The target is a transcription factor from Betaproteobacteria, possibly a single domain of it: MTSPLPFEAEAAAQAWGRRVAIARKTRRWTLRDLAAKAGIGPNTAVQVERGDPQVGLGNWLRVFWALDLLDEFSRASRLSGDSVDAELLAERLPQRVRR

The starting antibody Fv, with heavy and light chains each numbered sequentially: VH: QVQLVQSGAEVQKPGASVKVSCKASGYDFTESDINWVRQATGQGLEWMGWMLQYNGKTGYAQKFQGRVTLTRNTSISTAYMELTSLRSEDTAVYYCATYDDDSEEGIDPFAYWGQGTLVTVSS VL: DIQLTQSPSSLSASVGDSVTITCRASQGISYRLAWYQQRPGKVPEVLIYAISSLLSGVPSRFSGSGSGTDFTLTISSLQPEDVATYYCQKSNRDTSTFGQGTRLEIK

This is the structural model for those sequences.
């Protein structure tokens, strides 16, 4: 048994799951399509969209990569919150081209 | 409990328009997409189009392109289907339906249907 | 657009019979094939998704099979409550298509 997450952490996981679901549905992908494109099992794709914090970070990253959401995730990892600094750093990051 | 409740029956004349509503409850409306399907009396099901409620993106069956418009009001969890330039062949029951996204197999059948709205077009 | 053609258009069978309904697609379908039942006066209900997976609560006498362009729905021991029209559907989220339907009656 693991300790329950703080409410804010559970809410953040659920928000990321919702973001994933919307990106998938906008592309008109089924959950099976997402799973195949991300290289994960269909059950794992369901768990990601439900915001299940027990899904490992690697699988979350696979999903973000498949949906072209990795730039959003990379911006969240920045130490600086200053919008000027964030823009300068974003200009130096490689742009993933989804094709 | 997911529910889709549609507006009441309509009678229209040829050349007019009709707007059918579909109010959703029991789930987060903005995360769903809602499909519209019609059925003329004694006939089969005919898919018309979809809208993803979060961002309003739509797709329409080729047969209805140009005559059907899907809209929504997210504050009241309600989707709308408007069909213009009505003709007698448009007499049908119109359904809204949505996918079941909870399947572990990742397949999205139309698991939830509204009760249907009869639209009658008569001269 | 993919077209789905069901056969037969209607059929009449006795309680206890095994009946088979076919659905042919104009192009190959990978896994996105569903079957619906619409009882008289009711809204359509899902029976089977992904060609052969029964929705929870659907009796085991219903089964689906097929691949490529040819798919079947089988009812292995017809019951009186199975009087309905059955539809196949390509269940793609981007575009969707129904077969024209197969009307099943009990004689």
């Amino acid at each position: 048994m693991t300790s329950p997450l703080p409410f804010e952490a559970e809410a953040a996981a659920q928000a990321w799951g919702r973001r994933v679901a919307i990106a998938r549905k906008t592309r008109r992908w089924t959950l099976r399509d997402l799973a195949a494109k991300a290289g994960i099992g269909p059950n794992t794709a369901v768990q990601v969209e439900r915001g299940d914090p027990q899904v490992g970070l690697g699988n979350w990253l696979r999903v973000f990569w498949a949906l072209d959401l990795l730039d959003e995730f990379s911006r969240a990892s920045r130490l600086s919150g200053d919008s000027v600094d964030a823009e300068l750093l974003a200009e130096r990051l490689p742009q993933r081209v989804r094709r | 409990q997911v529910q889709l409740v549609q507006s009441g029956a309509e009678v229209q004349k040829p050349g007019a328009s009709v707007k059918v509503s579909c109010k959703a409850s029991g789930y987060d409306f903005t995360e769903s997409d809602i499909n519209w399907v019609r059925q003329a009396t004694g006939q089969g099901l005919e898919w018309m189009g979809w809208m993803l409620q979060y961002n309003g993106k739509t797709g329409y069956a080729q047969k209805f392109q140009g005559r059907v418009t899907l809209t929504r009001n997210t504050s009241i969890s309600t989707a709308y289907m408007e069909l213009t330039s009505l003709r007698s062949e448009d007499t049908a029951v119109y359904y809204c339906a949505t996918y079941d996204d909870d399947s572990e197999e990742g397949i999205d059948p139309f698991a939830y249907w509204g009760q249907g709205t009869l639209v009658t077009v008569s001269s | 657009d993919i077209q789905l053609t069901q056969s037969p258009s209607s059929l009449s069978a006795s309680v206890g019979d095994s009946v088979t309904i076919t659905c042919r697609a104009s192009q190959g379908i990978s896994y996105r094939l569903a079957w619906y039942q619409q009882r008289p006066g009711k809204v359509p209900e899902v029976l089977i998704y992904a060609i052969s997976s029964l929705l929870s609560g659907v009796p085991s006498r219903f089964s689906g099979s097929g691949s490529g362009t040819d798919f079947t729905l089988t009812i292995s021991s017809l019951q009186p409550e199975d009087v309905a029209t059955y539809y196949c559907q390509k269940s793609n989220r981007d575009t969707s298509t129904f077969g024209q339907g197969t009307r099943l009656e009990i004689k």

None of these binders was made or tested, so every structure and binding effect described here is a computed prediction.

## Design 1: heavy 99

Heavy Tyr99Arg was predicted to be damaging relative to the starting antibody. This CDR-H3 tyrosine had no steady contact with the target, yet with arginine in its place the complex could not be modelled with confidence. The tyrosine may have supported the loop, or the added positive charge may have suited a site rich in arginine and lysine poorly. The starting antibody remained the running best.

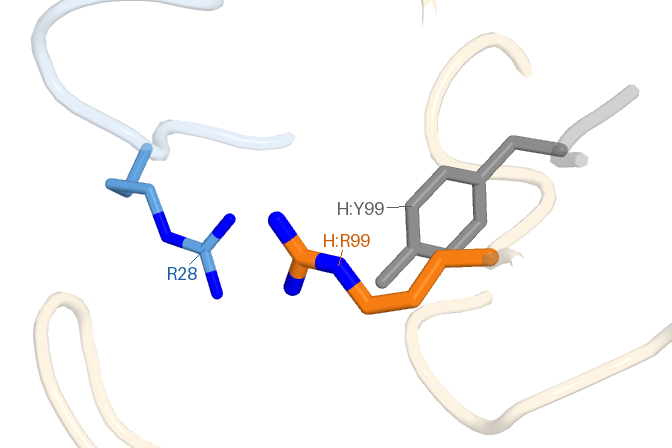
Heavy Tyr99Arg with target Arg28, showing the old side chain in gray, the new one in orange and the target's residues in blue. Only one of the repeated predictions is pictured each time, with dashes for its possible hydrogen bonds; a bond that most other predictions lack is treated as absent in the text.

## Design 2: heavy 106 and light 30

Heavy Gly106Ala with light Ser30Asp was predicted to be helpful, and the pair became the running best. In CDR-H3, Gly106 had made backbone hydrogen bonds with target Leu31 and Arg32, whereas Ala106 only grazed target Leu31 and Pro42. Light position 30, in CDR-L1, had no steady contact as either residue. Elsewhere, heavy Asp101 gained a salt bridge to target Arg24, while heavy Glu31 came off target Ile22 and heavy Lys57 lost its hydrogen bond to the backbone of target Thr26.

These contacts did not clearly explain the gain. Alanine may have restrained the loop and aspartate may have complemented the site's positive charge, but neither was tested alone.

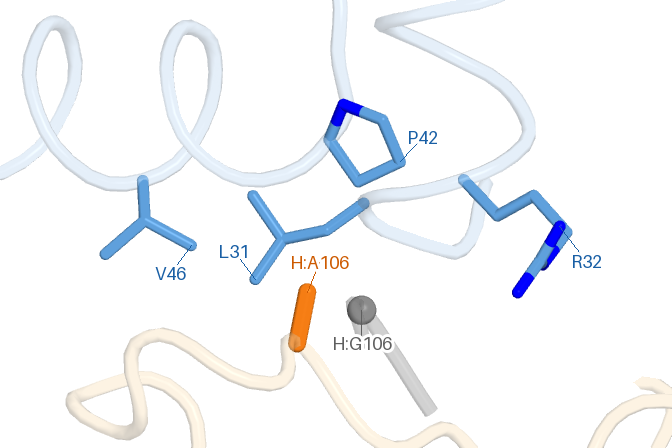
Heavy Gly106Ala with target Leu31, Arg32, Pro42 and Val46.

## Design 3: light 32

Light Arg32Tyr was predicted to be advantageous and was carried forward. The CDR-L1 arginine had formed a salt bridge with target Asp33. Tyrosine made a hydrogen bond to that aspartate instead, and packed against both it and target Thr30. Light Ala50 came to rest on target Arg32, light Arg93 on target Trp29 and heavy Glu31 on target Ile22 again, although light Asp94 left target Arg28.

A salt bridge was therefore not the best option here. Tyrosine probably paid off by keeping a polar partner for the aspartate, adding a flat packing surface and removing a positive charge from the neighbourhood of target Arg32.

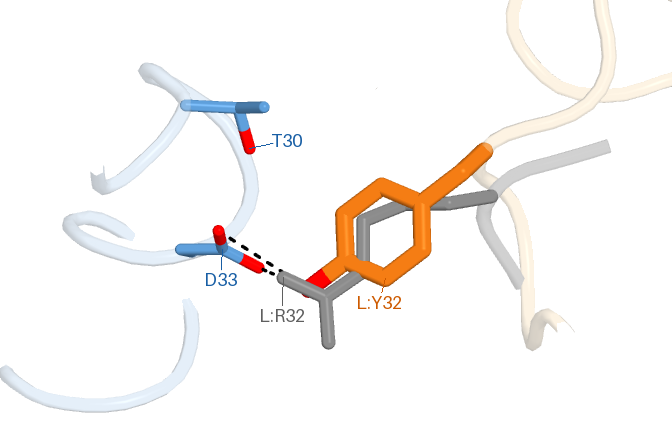
Light Arg32Tyr with target Thr30 and Asp33.

## Design 4: heavy 109 and 111, light 53 and 91

Combining heavy Pro109Gly/Ala111Val with light Ser53Asn/Ser91Ala was predicted to be helpful, and all four mutations entered the running best. Neither CDR-H3 position had a steady target contact before or after. Light 53 in CDR-L2 still just brushed target Arg32, and light 91 in CDR-L3 still just brushed target Thr30. Light Asp94 regained its packing on target Arg28. So little changed at the interface that the benefit may have come through loop shape, and no single mutation could be credited.

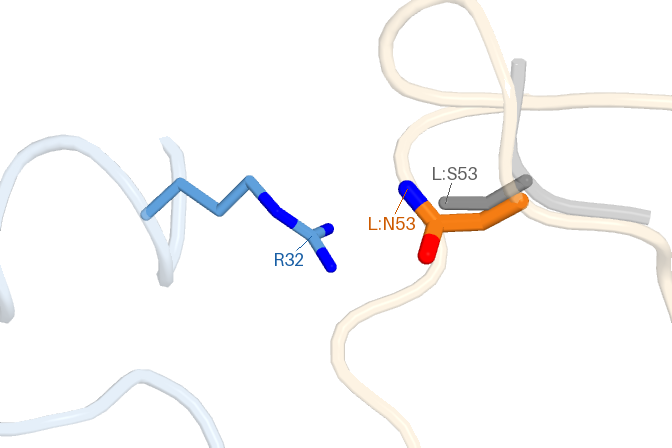
Light Ser53Asn with target Arg32.

## Design 5: heavy 52

On its own, heavy Leu52Ser was predicted to be severely damaging, so leucine stayed. This CDR-H2 residue had packed against Lys25 and Thr26 on a target helix, while serine made no steady contact. The pose shifted, and heavy Glu31 lost its packing on target Arg18 and Ile22. Lysine and threonine both offer nonpolar surface despite their polar groups, and a small, polar serine was probably unable to cover it.

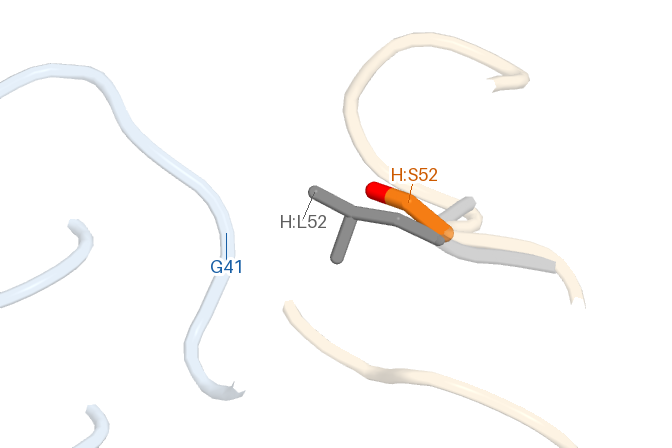
Heavy Leu52Ser, with the old binder laid onto the new pose and target Gly41 drawn.

## Design 6: heavy 54 and 101

Heavy Tyr54Pro/Asp101Gly was predicted to be very harmful and was dropped. In the running best, Tyr54 in CDR-H2 had packed on target Ile22, and Asp101 in CDR-H3 had formed a salt bridge with target Lys25. The variant gave no reliable pose. Losing an aromatic ring and a complementary charge against the same helix was a plausible cause, although proline and glycine could also have reshaped their loops.

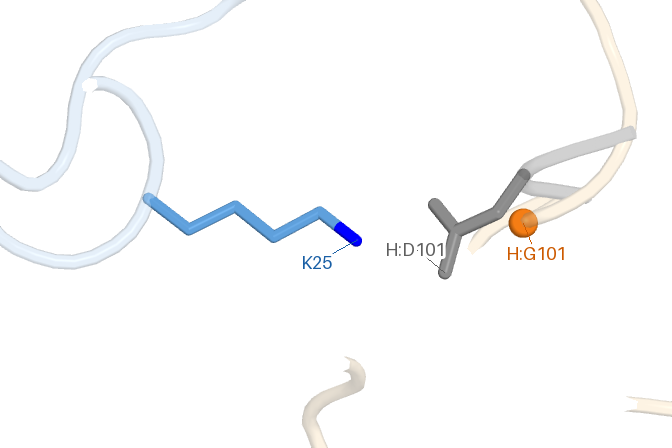
Heavy Asp101Gly with target Lys25, the variant laid onto the earlier design's pose.

## Design 7: heavy 52 and 101

The prediction for heavy Leu52Phe/Asp101Gly was that it would be harmful, and the running best stood. Phenylalanine kept the leucine's packing on target Lys25 and Thr26 and also reached target Ile22. Gly101 had no steady contact in place of the salt bridge to target Lys25. Heavy Glu31 also came off target Ile22, and heavy Asp102 lost its backbone hydrogen bond to target Arg50. The larger ring appeared to fit, but whether it softened or added to the loss could not be separated from the glycine's effect.

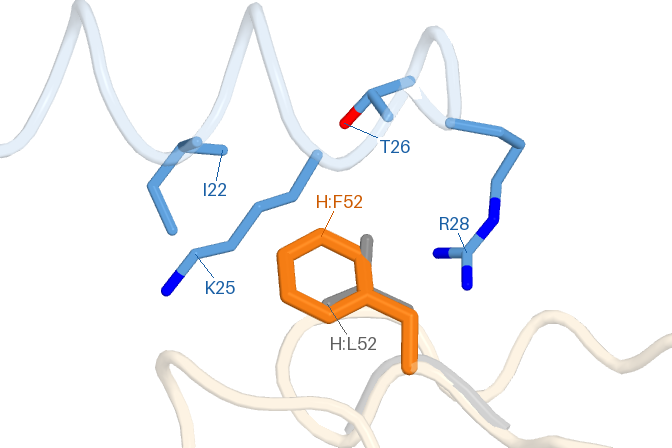
Heavy Leu52Phe with target Ile22, Lys25, Thr26 and Arg28.

## Design 8: light 49

Light Tyr49Met was predicted to be tolerated, with essentially no change, and was not adopted. The framework tyrosine had packed on target Arg32, which methionine touched only lightly. Meanwhile, heavy Asp108 gained hydrogen bonds to the backbone of target Leu31 and Arg32 and packed on that leucine. These gains may have offset the lost aromatic contact.

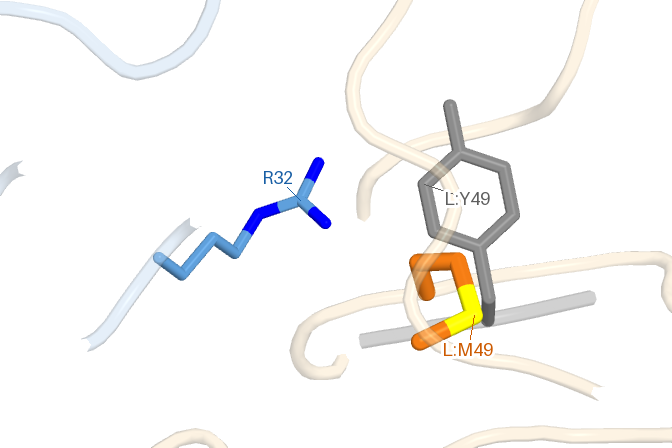
Light Tyr49Met with target Arg32.

## Design 9: heavy 106, light 32, 53 and 91

Restoring four starting residues, through heavy Ala106Gly and light Tyr32Arg/Asn53Ser/Ala91Ser, was predicted to be highly damaging, so the running best kept its own. By this stage heavy Ala106 packed on target Leu31 and Arg32 and made a backbone hydrogen bond to the latter, whereas glycine only skimmed target Leu31 and Val46. Light Arg32 recovered its salt bridge with target Asp33 but lacked the tyrosine's packing. The two serines lost the faint contacts with target Arg32 and Thr30.

Target Arg32 also lost a salt bridge from heavy Asp108 and packing from light Ala50, and light Tyr31 lost its hydrogen bond to the backbone of target Asp33. New bonds from heavy Thr30 to target Arg18 and from heavy Asp101 to target Arg24 did not compensate. The result agreed with design 3 and suggested that a close fit around target residues 30 to 33 mattered.

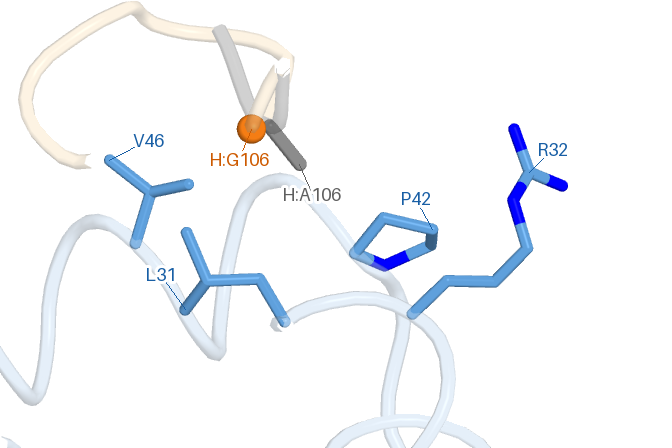
Heavy Ala106Gly with target Leu31, Arg32, Pro42 and Val46.

## Design 10: heavy 33, 52 and 108, light 31

Heavy Asp33His/Leu52Ile/Asp108Gly together with light Tyr31Leu was predicted to be very harmful and was discarded. Heavy Asp33 in CDR-H1 and Asp108 in CDR-H3 had formed salt bridges with target Arg28 and Arg32, respectively, and heavy Leu52 had covered target Lys25 and Thr26. Light Tyr31 in CDR-L1 had hydrogen-bonded to target Thr30 and Asp33 while packing on target Arg32.

No dependable pose emerged for the variant. Histidine and glycine lack the negative charge, leucine lacks the hydroxyl and isoleucine branches closer to the backbone, so any of the four could have contributed.

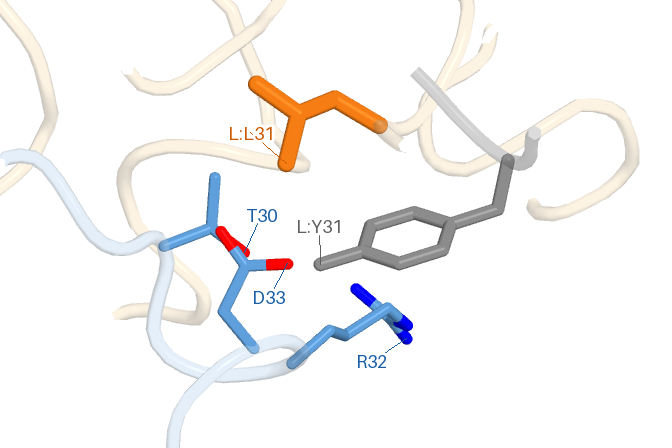
Light Tyr31Leu with target Thr30, Arg32 and Asp33, the variant laid onto the earlier design's pose.

## Design 11: heavy 101 and light 53

Pairing heavy Asp101Gly with light Asn53Asp was predicted to be severely damaging, and neither was kept. The first removed the partner of target Lys25, and the second put an acid where asparagine had grazed target Arg32. That charge might have seemed a good match, but the complex could not be placed confidently. Designs 6, 7 and 11 all carried heavy Asp101Gly and all fell behind, which pointed to the aspartate's importance without isolating it.

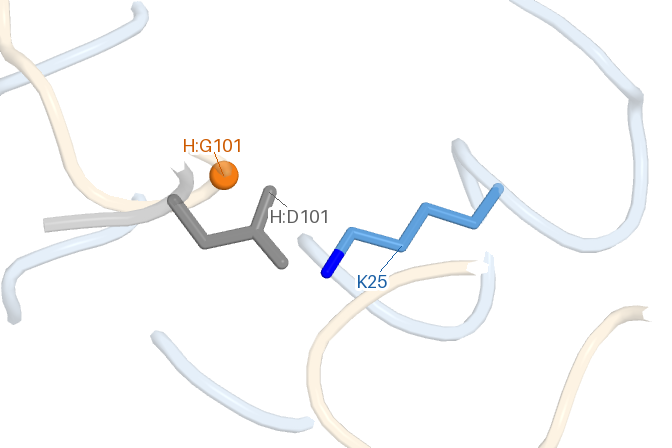
Heavy Asp101Gly with target Lys25, the variant laid onto the earlier design's pose.

## Design 12: heavy 105

Heavy Glu105Asp was predicted to be harmless but no improvement, leaving the running best unchanged. Both residues at this CDR-H3 position made only glancing contact with target Val46. Shortening the side chain while keeping its charge apparently mattered little at the edge of the interface.

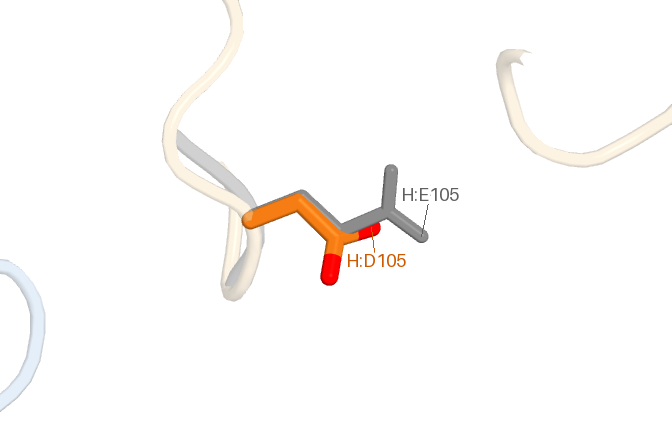
Heavy Glu105Asp, with no target residue close enough to be drawn.

## Design 13: heavy 52, 103 and 106, light 53

Heavy Leu52His/Ser103Met/Ala106Tyr plus light Asn53Trp was predicted to be highly damaging and went no further. Heavy Ser103 in CDR-H3 had lain lightly against target Val46 and Arg50, heavy Ala106 had fitted against target Leu31 and Arg32, and light Asn53 had brushed that same arginine. All three became much bulkier, while histidine put a polar ring where leucine had packed on target Lys25 and Thr26. Crowding or the lost nonpolar contact could have been responsible, but the pose was too uncertain to tell.

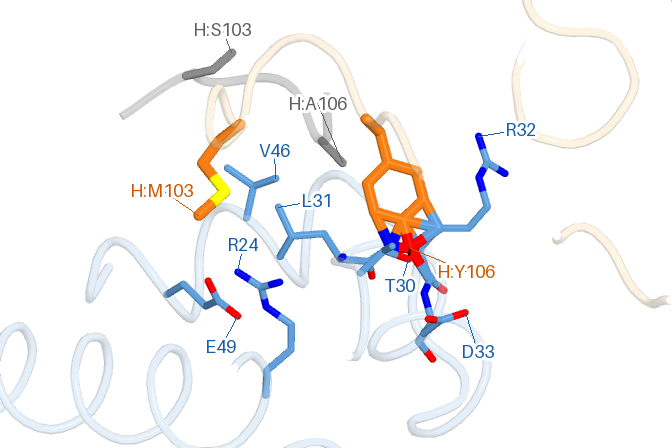
Heavy Ala106Tyr and Ser103Met with target Arg24, Thr30, Leu31, Arg32, Asp33, Val46 and Glu49.

## Design 14: heavy 108

Heavy Asp108Gly alone was predicted to be very harmful, so the aspartate was retained. It had packed on target Thr30 and formed a salt bridge with target Arg32, and glycine did neither. Light Ala50 also came off target Arg32 and light Arg93 off target Thr30, while heavy Lys57 regained its hydrogen bond to the backbone of target Thr26. The aspartate probably both balanced the arginine's charge and helped seat the neighbouring light chain. Its loss could account for much of the outcome of design 10.

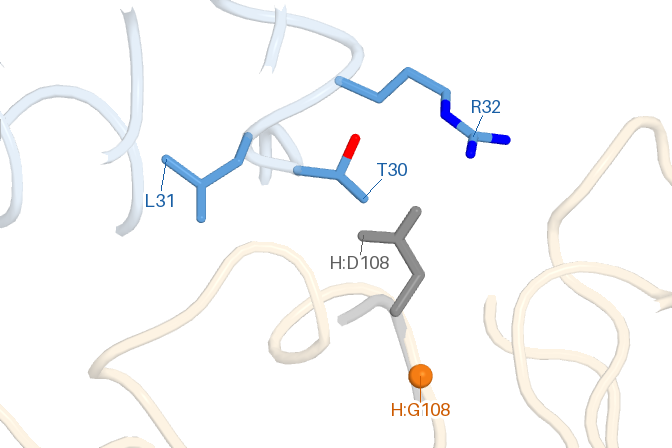
Heavy Asp108Gly with target Thr30, Leu31 and Arg32.

## Design 15: heavy 31, 106 and 109, light 91

Heavy Glu31Asp/Ala106Gly/Gly109Val with light Ala91Ser was predicted to be harmful and was not kept. In CDR-H1, the shorter Asp31 preserved the backbone hydrogen bond to target Lys25 but traded packing on target Arg18 and Ile22 for a salt bridge with that arginine. Gly106 again only skimmed target Leu31 and Val46. Heavy 109 still had no steady contact, and light 91 still grazed target Thr30.

Heavy Asp108 lost its salt bridge with target Arg32, and light Tyr31 its hydrogen bond to target Thr30. New hydrogen bonds, from those residues to the target backbone and from heavy Thr30 to target Arg18, did not make up the difference. As in design 9, heavy Gly106 and light Ser91 coincided with a looser hold on target Arg32, though neither was isolated.

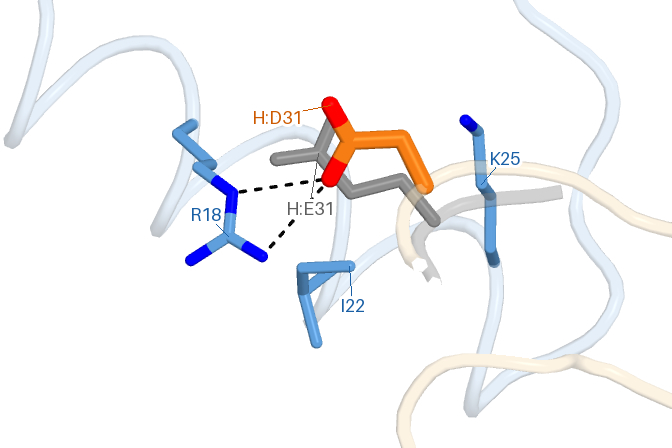
Heavy Glu31Asp with target Arg18, Ile22 and Lys25.

## The overall best

Design 4 was the overall best, with a confidently modelled interface and a large predicted advantage over the start. It carried heavy Gly106Ala/Pro109Gly/Ala111Val and light Ser30Asp/Arg32Tyr/Ser53Asn/Ser91Ala.

Its sequence: VH: QVQLVQSGAEVQKPGASVKVSCKASGYDFTESDINWVRQATGQGLEWMGWMLQYNGKTGYAQKFQGRVTLTRNTSISTAYMELTSLRSEDTAVYYCATYDDDSEEAIDGFVYWGQGTLVTVSS VL: DIQLTQSPSSLSASVGDSVTITCRASQGIDYYLAWYQQRPGKVPEVLIYAISNLLSGVPSRFSGSGSGTDFTLTISSLQPEDVATYYCQKANRDTSTFGQGTRLEIK

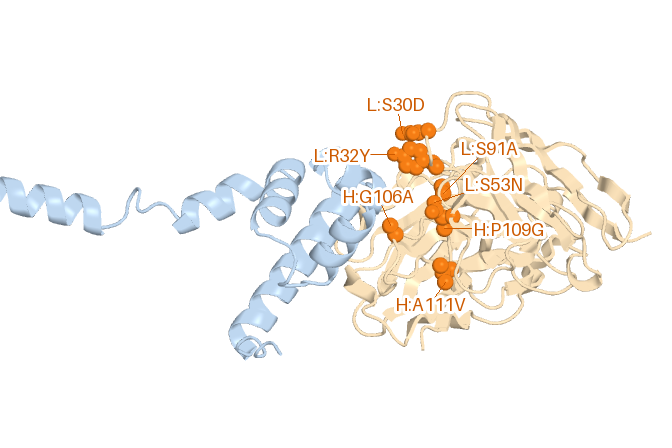
The whole final complex, with the target in pale blue, the binder in pale orange and the side chains that differ from the start as orange spheres.

## What the predictions favored

Single mutations gave the firmest guidance. The predictions favored an aspartate at heavy 108 against target Arg32, a sizeable nonpolar side chain such as leucine at heavy 52 over target Lys25 and Thr26, and tyrosine rather than arginine at light 32 against target Thr30 and Asp33.

Combined mutations more tentatively supported acids at heavy 33 and 101 for target Arg28 and Lys25, tyrosine at heavy 54 for target Ile22, and tyrosine at light 31 for target Thr30, Arg32 and Asp33. They also leaned toward glutamate at heavy 31 and alanine at heavy 106. Heavy Trp50 and light Arg93 and Asp94 packed around target Arg28 but were never varied. Light 49 accepted methionine, and heavy 105 accepted either acid.

The changes to avoid were stripping away the acids that met the target's basic residues, putting serine at heavy 52 or arginine at heavy 99, and possibly adding bulk near target Leu31 and Arg32. Overall, the predictions favored negative charge facing this positive site, backed by close nonpolar and aromatic packing.